# Mutating an antibody against a helix and loop of a Nostocales protein

A site that places hydrophobic side chains beside a lysine poses a chemical problem: a binder must cover the nonpolar surface while compensating for any water it strips from the charge. The target here was a Nostocales isopropylmalate/homocitrate/citramalate synthase, or possibly one domain of it, and the binder was an antibody Fv.

Target sequence: MKKSNSTNRNDFIYPYGRYYGKVKPENLAFNANLQEFAQKLSFITGLETSGKLTPEEAYNQIEALWEQLKHSTKMLGIGNHDSDS

Starting antibody: VH: EVQLVESGAEVKKPGASVKVSCKASGYNFRISDMHWVRQAPGQRLEWMGWIFPLLGVTKYSQKFQDRVTITRDTSASTAYMELSSLRSEDTAIYYCARDLGDITPTSRRGENEALAYWGQGTLVTVSS VL: QSALTQPASVSGSPGQSITISCTGTSSNIGGYDYVSWFQQHPGKAPKLMLYDVSKRASGVSSRFSGSKSGNTASLTISGLQAEDEADYYCSSADEYMLYVFGGGTKLTVL

Backbone model:
């Protein structure tokens, strides 16, 4: 098993997959946030499938998770102001 | 092996709050539900609530929902139960208990519906 | 939700079989198979004996068995032994995964 054990030094930088897009601080941060969003969404699925959340409760959890991503995206300035840059 | 180690006994006055901790080891703390259950002297077990640590999703007993808050610190693998506005009737042993098995994106119904692992219990005494 | 109803006490002699009942409602025991049974000796934390109505926890003797019919679950202990003397609690959950315990049954082995 080569596993899933990452070093402490790399846990913050490489949470899931390596980013291969255009390297800018805001894009790297957005990618980390996007991967975290996808992971949490998949666990909401597990809770709903197992009966631990109703469909309405799961939907509300997804909505909250989306609002977090939306807010962080605005704070990073992604898609906000680049009409003539 | 799975271990749940709770914080030490507490003595409190009516109207105060208490926060009991439960440090977990031997399993993936983030993806198993943690429950809190209490037992007053000579009385039955009472379920208080559970938390799914990864997401912080909680469910509370109707009896306690106005006074109990269950939280966690995933980096410390520790769950917490805080009970406010204490009364003498809250004198009890407070247990944390882990549900059997892990919840994953492909989890199936009924595979993790059992309180298989228990902490040693924390005695909280509420007296004037 | 209301506590599940158990008899306050039961007794039996070594070697006999005894049954402890746990009655709930159609919203928990009647509608779902989230029934668990716990054994508790004095001064100890509860120990899981059965879950999902009839599944034995790891290391639990086959002398312990469970079933349900309608709104009532049952724990049966065959070949009763002195070490079985303890308090027994059932638990269940509803469609929202809100849990409830029974009032407990003191088993005495005579």
């Amino acid at each position: 098993m080569k596993k899933s054990n990452s070093t402490n030094r790399n846990d913050f930088i490489y949470p899931y997959g390596r980013y291969y897009g255009k390297v800018k601080p805001e894009n790297l941060a957005f990618n980390a946030n996007l991967q975290e969003f996808a992971q949490k969404l998949s666990f909401i699925t597990g809770l709903e499938t197992s009966g631990k959340l109703t469909p309405e409760e799961a939907y509300n959890q997804i909505e909250a998770l989306w609002e977090q991503l939306k807010h962080s995206t605005k704070m990073l300035g992604i898609g906000n102001h680049d009409s003539d840059s | 092996e799975v271990q749940l180690v709770e914080s030490g006994a507490e003595v409190k006055k009516p109207g105060a709050s208490v926060k009991v901790s439960c440090k977990a080891s031997g399993y993936n703390f983030r993806i198993s539900d943690m429950h809190w259950v209490r037992q007053a002297p000579g009385q039955r077990l009472e379920w208080m609530g559970w938390i799914f640590p990864l997401l912080g999703v909680t469910k509370y007993s109707q009896k306690f929902q106005d006074r109990v808050t269950i939280t966690r610190d995933t980096s410390a693998s520790t769950a917490y139960m805080e009970l406010s506005s204490l009364r003498s009737e809250d004198t009890a042993i407070y247990y944390c208990a882990r549900d059997l098995g892990d919840i994953t994106p492909t989890s199936r119904r009924g595979e993790n519906e059992a309180l298989a692992y228990w902490g040693q219990g924390t005695l909280v005494t509420v007296s004037s | 939700q209301s506590a599940l109803t158990q008899p306050a006490s039961v007794s039996g002699s070594p070697g006999q079989s005894i049954t402890i009942s746990c009655t709930g409602t159609s919203s928990n025991i009647g509608g779902y198979d989230y029934v668990s049974w716990f054994q508790q000796h004095p001064g100890k934390a509860p120990k899981l004996m059965l879950y999902d109505v009839s599944k034995r926890a790891s290391g639990v003797s086959s002398r312990f068995s469970g079933s349900k019919s309608g709104n009532t679950a049952s724990l049966t202990i065959s070949g009763l032994q002195a070490e079985d003397e303890a308090d027994y609690y059932c638990s269940s959950a509803d469609e929202y995964m809100l849990y409830v315990f029974g009032g407990g049954t003191k088993l005495t082995v005579l």

All structures and outcomes below came from computational prediction rather than measurement, and real binding may differ. Residues are numbered sequentially along each chain.

In the starting model, heavy-chain loops lay against F43 and L47 on a target helix. Target K52, in the following loop, formed salt bridges with heavy-chain D33, D99 and E113.

## Step 1: heavy-chain L55→V and I103→L

Heavy-chain L55 rested against target K40, F43 and I44, and heavy-chain I103 against target L47 and K52. Predicted binding was weaker with the two mutations. No reliable pose emerged, but since both replacements were hydrophobic, shape probably mattered at one position or both.

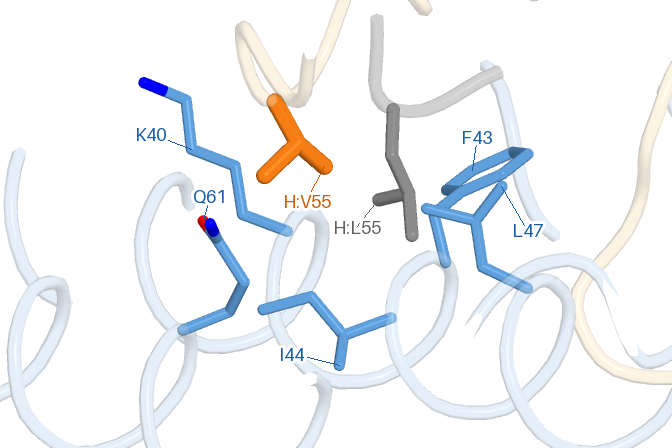
Heavy-chain L55→V, with the old side chain gray, the new one orange and target residues, including K40, F43 and I44, blue. Each close-up shows one of several predicted models, with close polar atoms joined by dashes; the text goes by what most predictions agree on, which may be fewer bonds.

## Step 2: heavy-chain L55→T and R109→N, light-chain Y96→R

Heavy-chain L55 was mutated along with R109, which grazed target T49, S50 and G51, and light-chain Y96, which lay against target T54. Computed binding went down. The variant could not be placed with certainty, although lost nonpolar packing was a plausible cause.

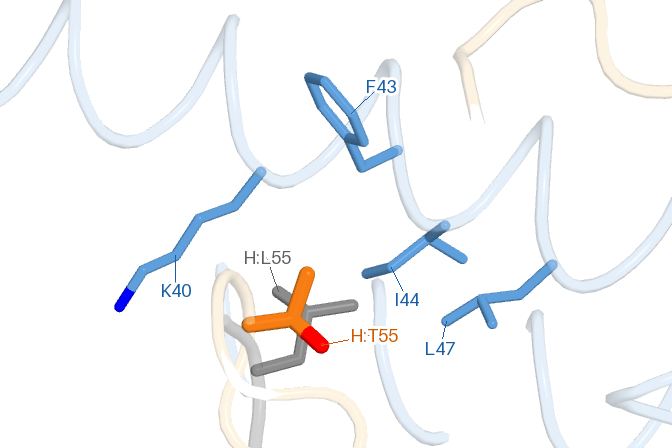
Heavy-chain L55→T beside target K40, F43, I44 and L47.

## Step 3: heavy-chain S107→W and N112→D, light-chain E95→I

These residues made only glancing contacts: heavy-chain S107 with target G46, T49 and S50, heavy-chain N112 with target K52, and light-chain E95 with target G51. The combination was predicted to destabilize the complex. Tryptophan may have crowded the helix, but there was no dependable structure to check.

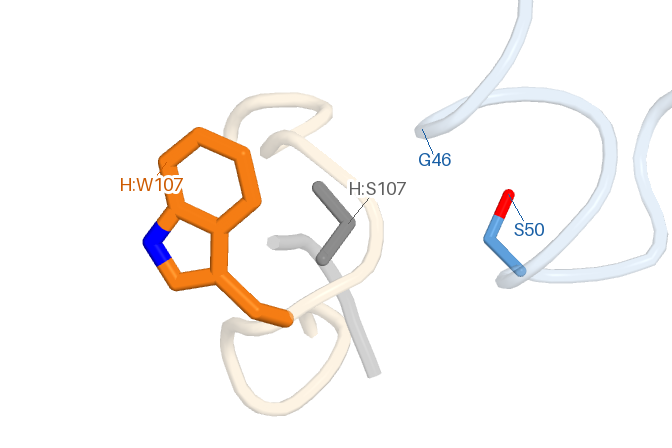
Heavy-chain S107→W, overlaid on the earlier pose, near target G46 and S50.

## Step 4: heavy-chain P105→L, light-chain Y96→I

Heavy-chain P105 sat against target S42 and F43, while light-chain Y96 covered target T54. Replacing both rings gave weaker predicted binding, and the pose was uncertain. Proline restricts the backbone, so its removal may have loosened CDR-H3, though losing the flat tyrosine ring could also have contributed.

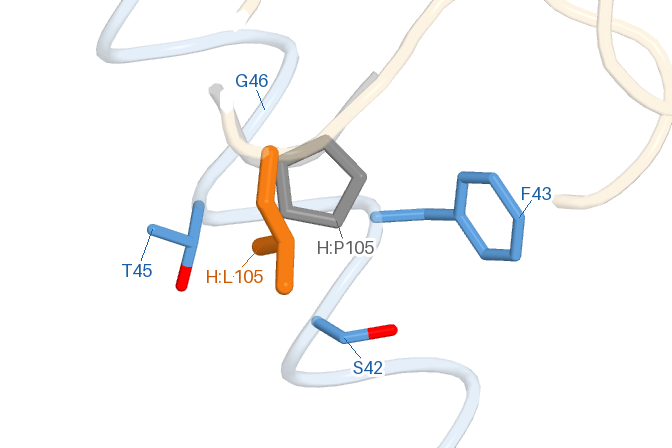
Heavy-chain P105→L with target S42, F43, T45 and G46.

## Step 5: heavy-chain L55→Y, D99→F and S107→G

Heavy-chain D99 paired with target K52, while heavy-chain L55 lay on the helix and S107 skimmed its end. Computed binding fell sharply. No trustworthy pose resulted, but exchanging a carboxylate for phenylalanine probably left the lysine's charge less well compensated.

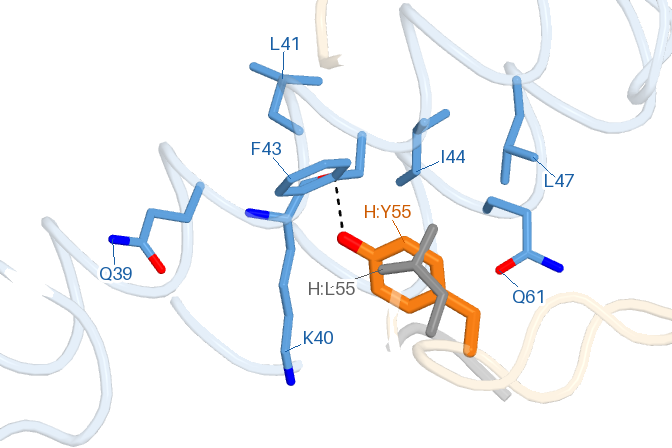
Heavy-chain L55→Y among target residues including K40, F43 and I44.

## Step 6: heavy-chain L55→R and I103→T

Between them, heavy-chain L55 and I103 covered target F43, I44 and L47 and touched two target lysines. Predicted binding became much weaker. The new contacts were unresolved; the more polar side chains probably suited this surface poorly, and target K40 may have repelled the arginine.

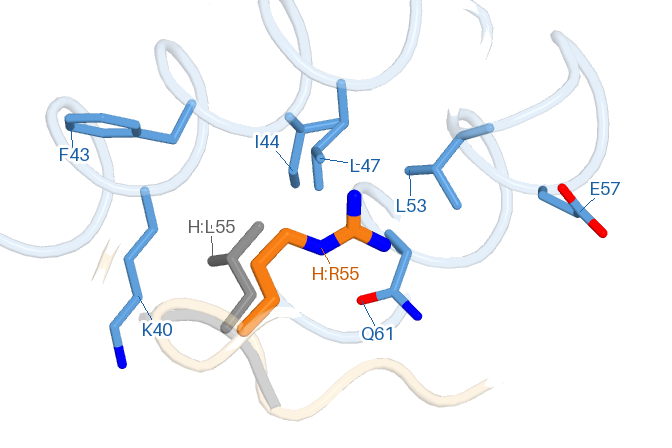
Heavy-chain L55→R, overlaid on the earlier pose, near target K40, F43, I44 and E57.

## Step 7: heavy-chain F52→K and V57→L

Heavy-chain F52 contacted target F43 and L47, and heavy-chain V57 met target Q61. The mutations were predicted to destabilize the complex greatly, leaving the starting antibody as the running best. Although the pose was unreliable, putting a charge where an aromatic ring had covered hydrophobic surface was a likely cost.

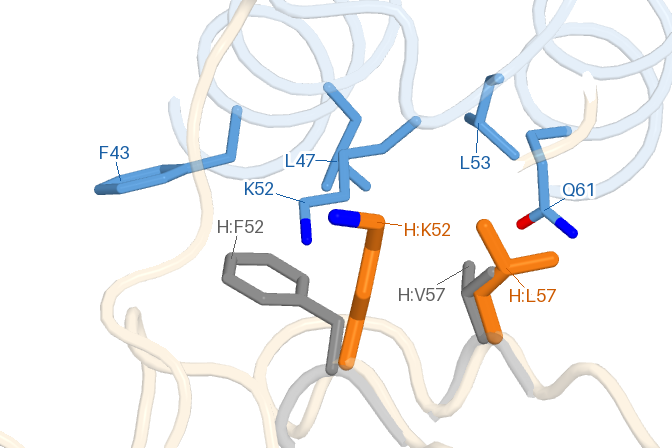
Heavy-chain F52→K and V57→L, overlaid on the earlier pose, near target F43, L47 and Q61.

## Step 8: heavy-chain D33→V and D102→E

Heavy-chain D33 lay against target K52 in a salt bridge, whereas heavy-chain D102 had no consistent contact. Computed binding went up, and this variant became the running best.

Heavy-chain V33 only brushed the lysine, which gained a hydrogen bond from light-chain Y99. Heavy-chain E102 formed a salt bridge with target R9, and heavy-chain V57 reached target L47. Glutamate's extra length may have helped, or three acids around one lysine may have been excessive; neither mutation was tested alone.

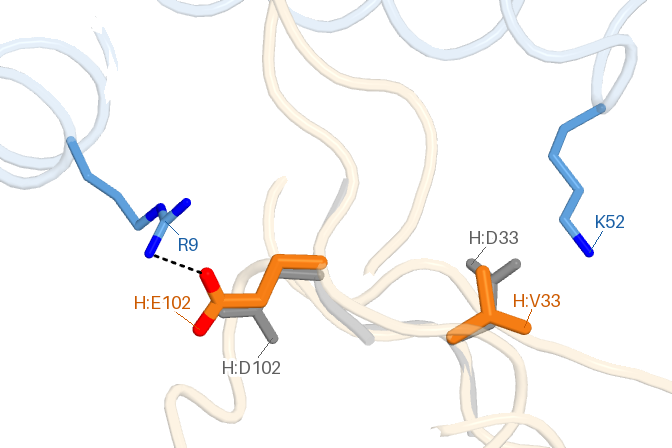
Heavy-chain D102→E and D33→V with target R9 and K52, the old binder overlaid on the new pose.

## Step 9: heavy-chain M34→I, E113→D and L115→I

None of these residues steadily touched the target in the running best, where heavy-chain E113 had lost its original salt bridge. Predicted binding was stronger, and all three mutations were carried forward.

Heavy-chain D113 now paired with target K52, while neither isoleucine engaged the target. Heavy-chain V33, V57 and S107 gained packing against target K52, L53 and G46, respectively. Meanwhile, heavy-chain I31 lost contact with target R9 and I13, and heavy-chain L55 with target F43. The restored charge pair was a plausible cause, although the isoleucines may have adjusted the loops.

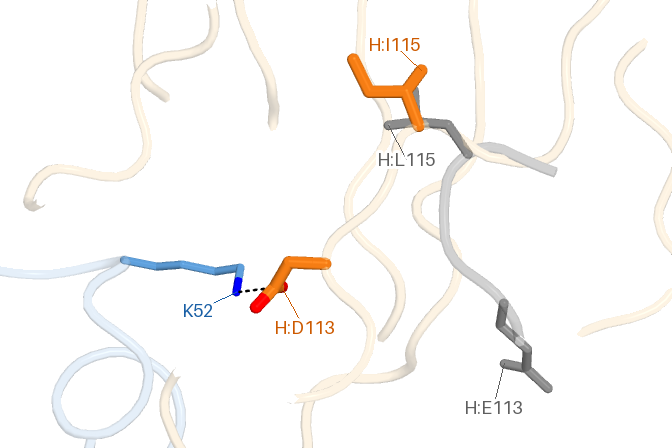
Heavy-chain E113→D and L115→I with target K52, the old binder overlaid on the new pose.

## Step 10: heavy-chain R30→K, P105→R and R108→K

Heavy-chain P105 lay against target S42 and F43, its backbone hydrogen-bonded to target T45. Heavy-chain R30 grazed target Q39, as heavy-chain R108 did target T49 and S50. Computed binding dropped steeply.

Heavy-chain R105 kept the packing but lost the hydrogen bond, and K108 remained peripheral. Heavy-chain K30 and L55 gained contacts with target F12 and F43, respectively. As in step 4, the loop may have depended on proline's backbone geometry.

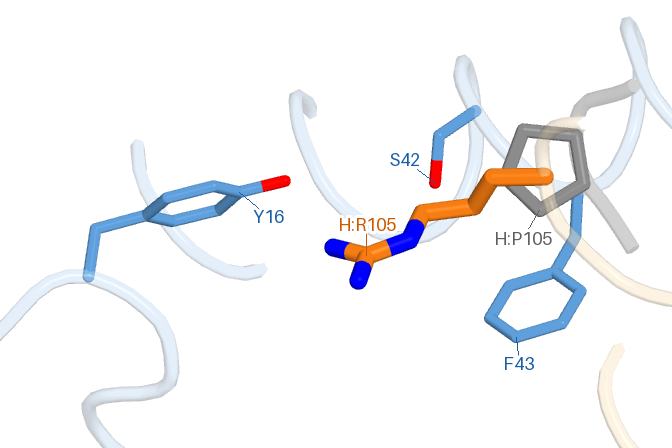
Heavy-chain P105→R with target Y16, S42 and F43, the old binder overlaid on the new pose.

## Step 11: heavy-chain L54→M and I103→S, light-chain Y96→R

Heavy-chain L54 touched target F43, heavy-chain I103 spanned target L47 and K52, and light-chain Y96 met target T54. The set was predicted to destabilize the complex.

The methionine kept target F43 and added Q39, but the serine and arginine made only faint contacts. Heavy-chain S107 lost target G46, while heavy-chain I31 and E102 regained target I13 and R9, respectively. Lost packing around the target loop and helix end probably outweighed these gains.

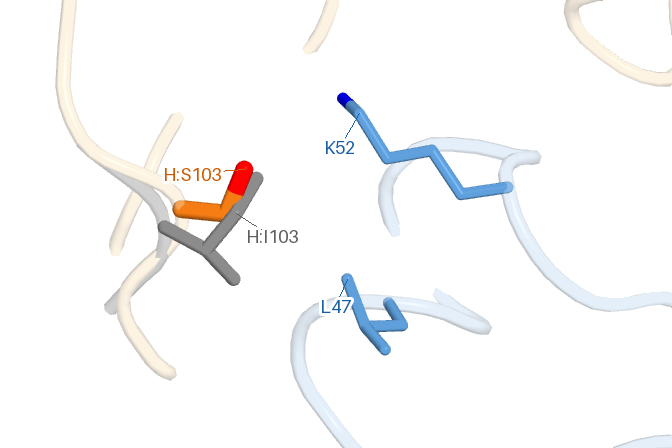
Heavy-chain I103→S with target L47 and K52, the old binder overlaid on the new pose.

## Step 12: heavy-chain I31→L, L55→F and R109→M

Heavy-chain I31 contacted target F43, heavy-chain L55 met target K40 and I44, and heavy-chain R109 lay on target S50. Predicted binding was far weaker.

All these contacts survived. The phenylalanine added target F43 and L47, and the methionine made a backbone hydrogen bond with target T49, but heavy-chain F52 lost target F43. The new ring may have displaced its neighbour, though the contacts did not clearly explain so large a loss.

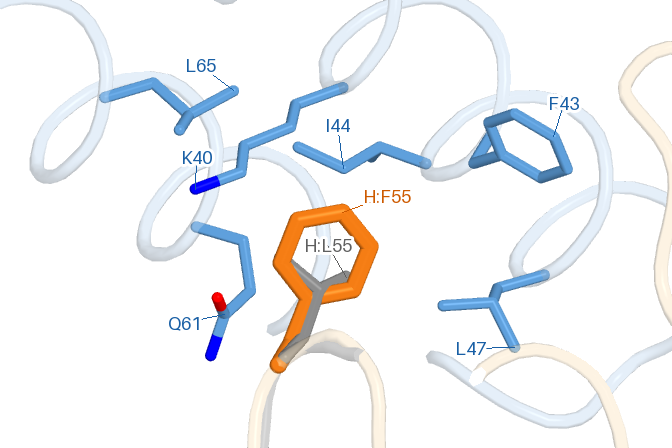
Heavy-chain L55→F near target K40, F43, I44 and L47, the old binder overlaid on the new pose.

## Step 13: heavy-chain F52→L and P105→S

Both original residues touched target F43, with the phenylalanine also reaching target L47 and the proline target S42 and T45. A large fall in computed binding followed. No pose could be assigned securely; a smaller hydrophobic surface and a more flexible loop were both possible causes.

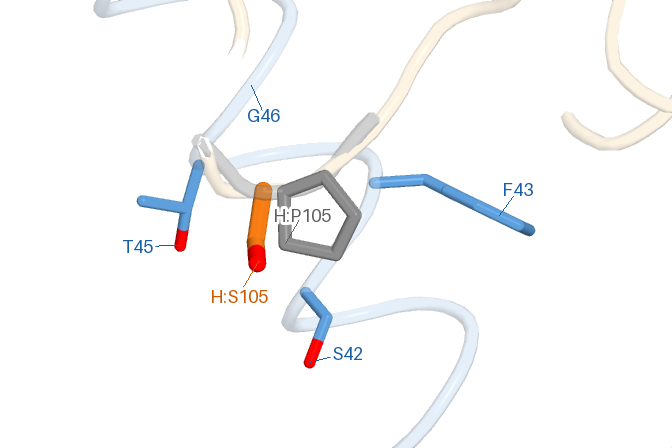
Heavy-chain P105→S beside target S42, F43, T45 and G46.

## Step 14: heavy-chain R30→H, I103→G and R108→Y

Heavy-chain I103 bridged target L47 and K52, whereas the arginines only skirted target Q39, T49 and S50. These mutations were predicted to destabilize the complex severely.

The pose shifted, bringing the histidine against target R9 and I13 and the tyrosine against target K52. The glycine scarcely reached target F43, and heavy-chain V57, S107 and R109 each lost a packing contact. Removing the isoleucine side chain probably deprived the interface of an anchor.

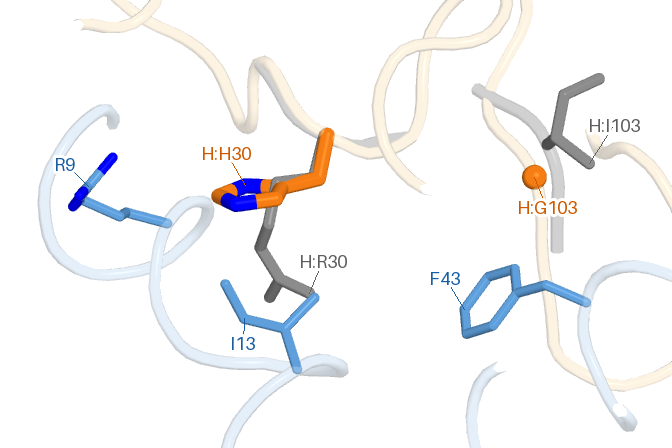
Heavy-chain I103→G and R30→H with target R9, I13 and F43, the old binder overlaid on the new pose.

## Step 15: heavy-chain D99→E, T106→Y and E111→D

In the running best, none of these residues held a persistent target contact. The mutations were predicted to stabilize the complex and were kept.

Heavy-chain E99 took over the salt bridge to target K52 from heavy-chain D113, while the other two new residues made no steady contact. The longer acid may have met the lysine with better geometry, but an exchange of partners did not by itself explain the gain.

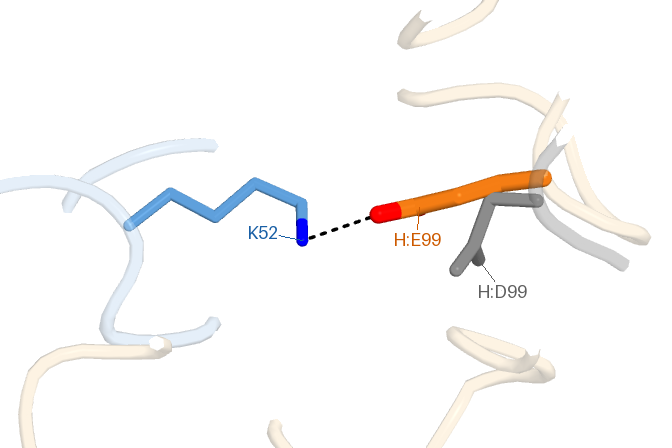
Heavy-chain D99→E with target K52.

## The resulting design and the target's preferences

The best design came from step 15 and carried heavy-chain D33→V, M34→I, D99→E, D102→E, T106→Y, E111→D, E113→D and L115→I. Its interface was modelled with confidence, and its predicted binding was far stronger than at the start.

Final antibody: VH: EVQLVESGAEVKKPGASVKVSCKASGYNFRISVIHWVRQAPGQRLEWMGWIFPLLGVTKYSQKFQDRVTITRDTSASTAYMELSSLRSEDTAIYYCARELGEITPYSRRGDNDAIAYWGQGTLVTVSS VL: QSALTQPASVSGSPGQSITISCTGTSSNIGGYDYVSWFQQHPGKAPKLMLYDVSKRASGVSSRFSGSKSGNTASLTISGLQAEDEADYYCSSADEYMLYVFGGGTKLTVL

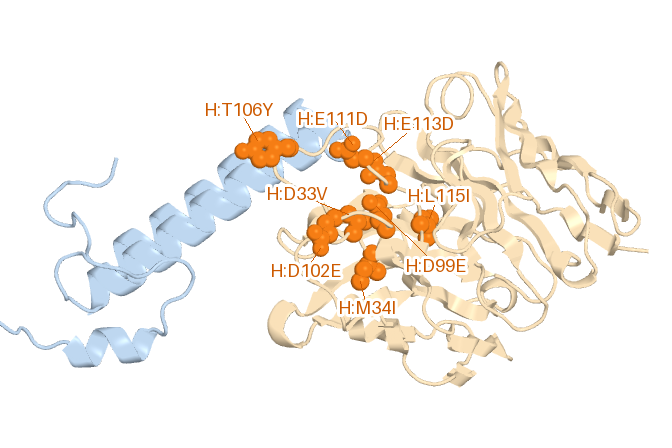
The final complex, with the target pale blue, the binder pale orange and the mutated side chains as orange spheres.

The predictions favored closely fitted hydrophobic cover for target F43 and L47. On the heavy chain, this meant aromatic F52, branched I103 and rigid P105, supported by aliphatic I31 and L54, with L55 alongside on target K40. Every variant that replaced heavy-chain F52, L55, I103 or P105, or light-chain Y96 over target T54, had weaker predicted binding, although each carried other mutations too.

Around target K52, they favored packing from heavy-chain V33, W50 and I103 and light-chain M97, with a well-placed carboxylate at heavy-chain E99 instead of the initial cluster of salt bridges. Heavy-chain K59 complemented this by bonding to the target loop's backbone and pairing with target E57. The salt bridge to target R9 did not persist and appeared dispensable.

The predictions argued against putting polar or charged residues over the hydrophobic patch, resizing the side chains already fitted to it, or giving up the CDR-H3 proline, even when a variant gained contacts elsewhere.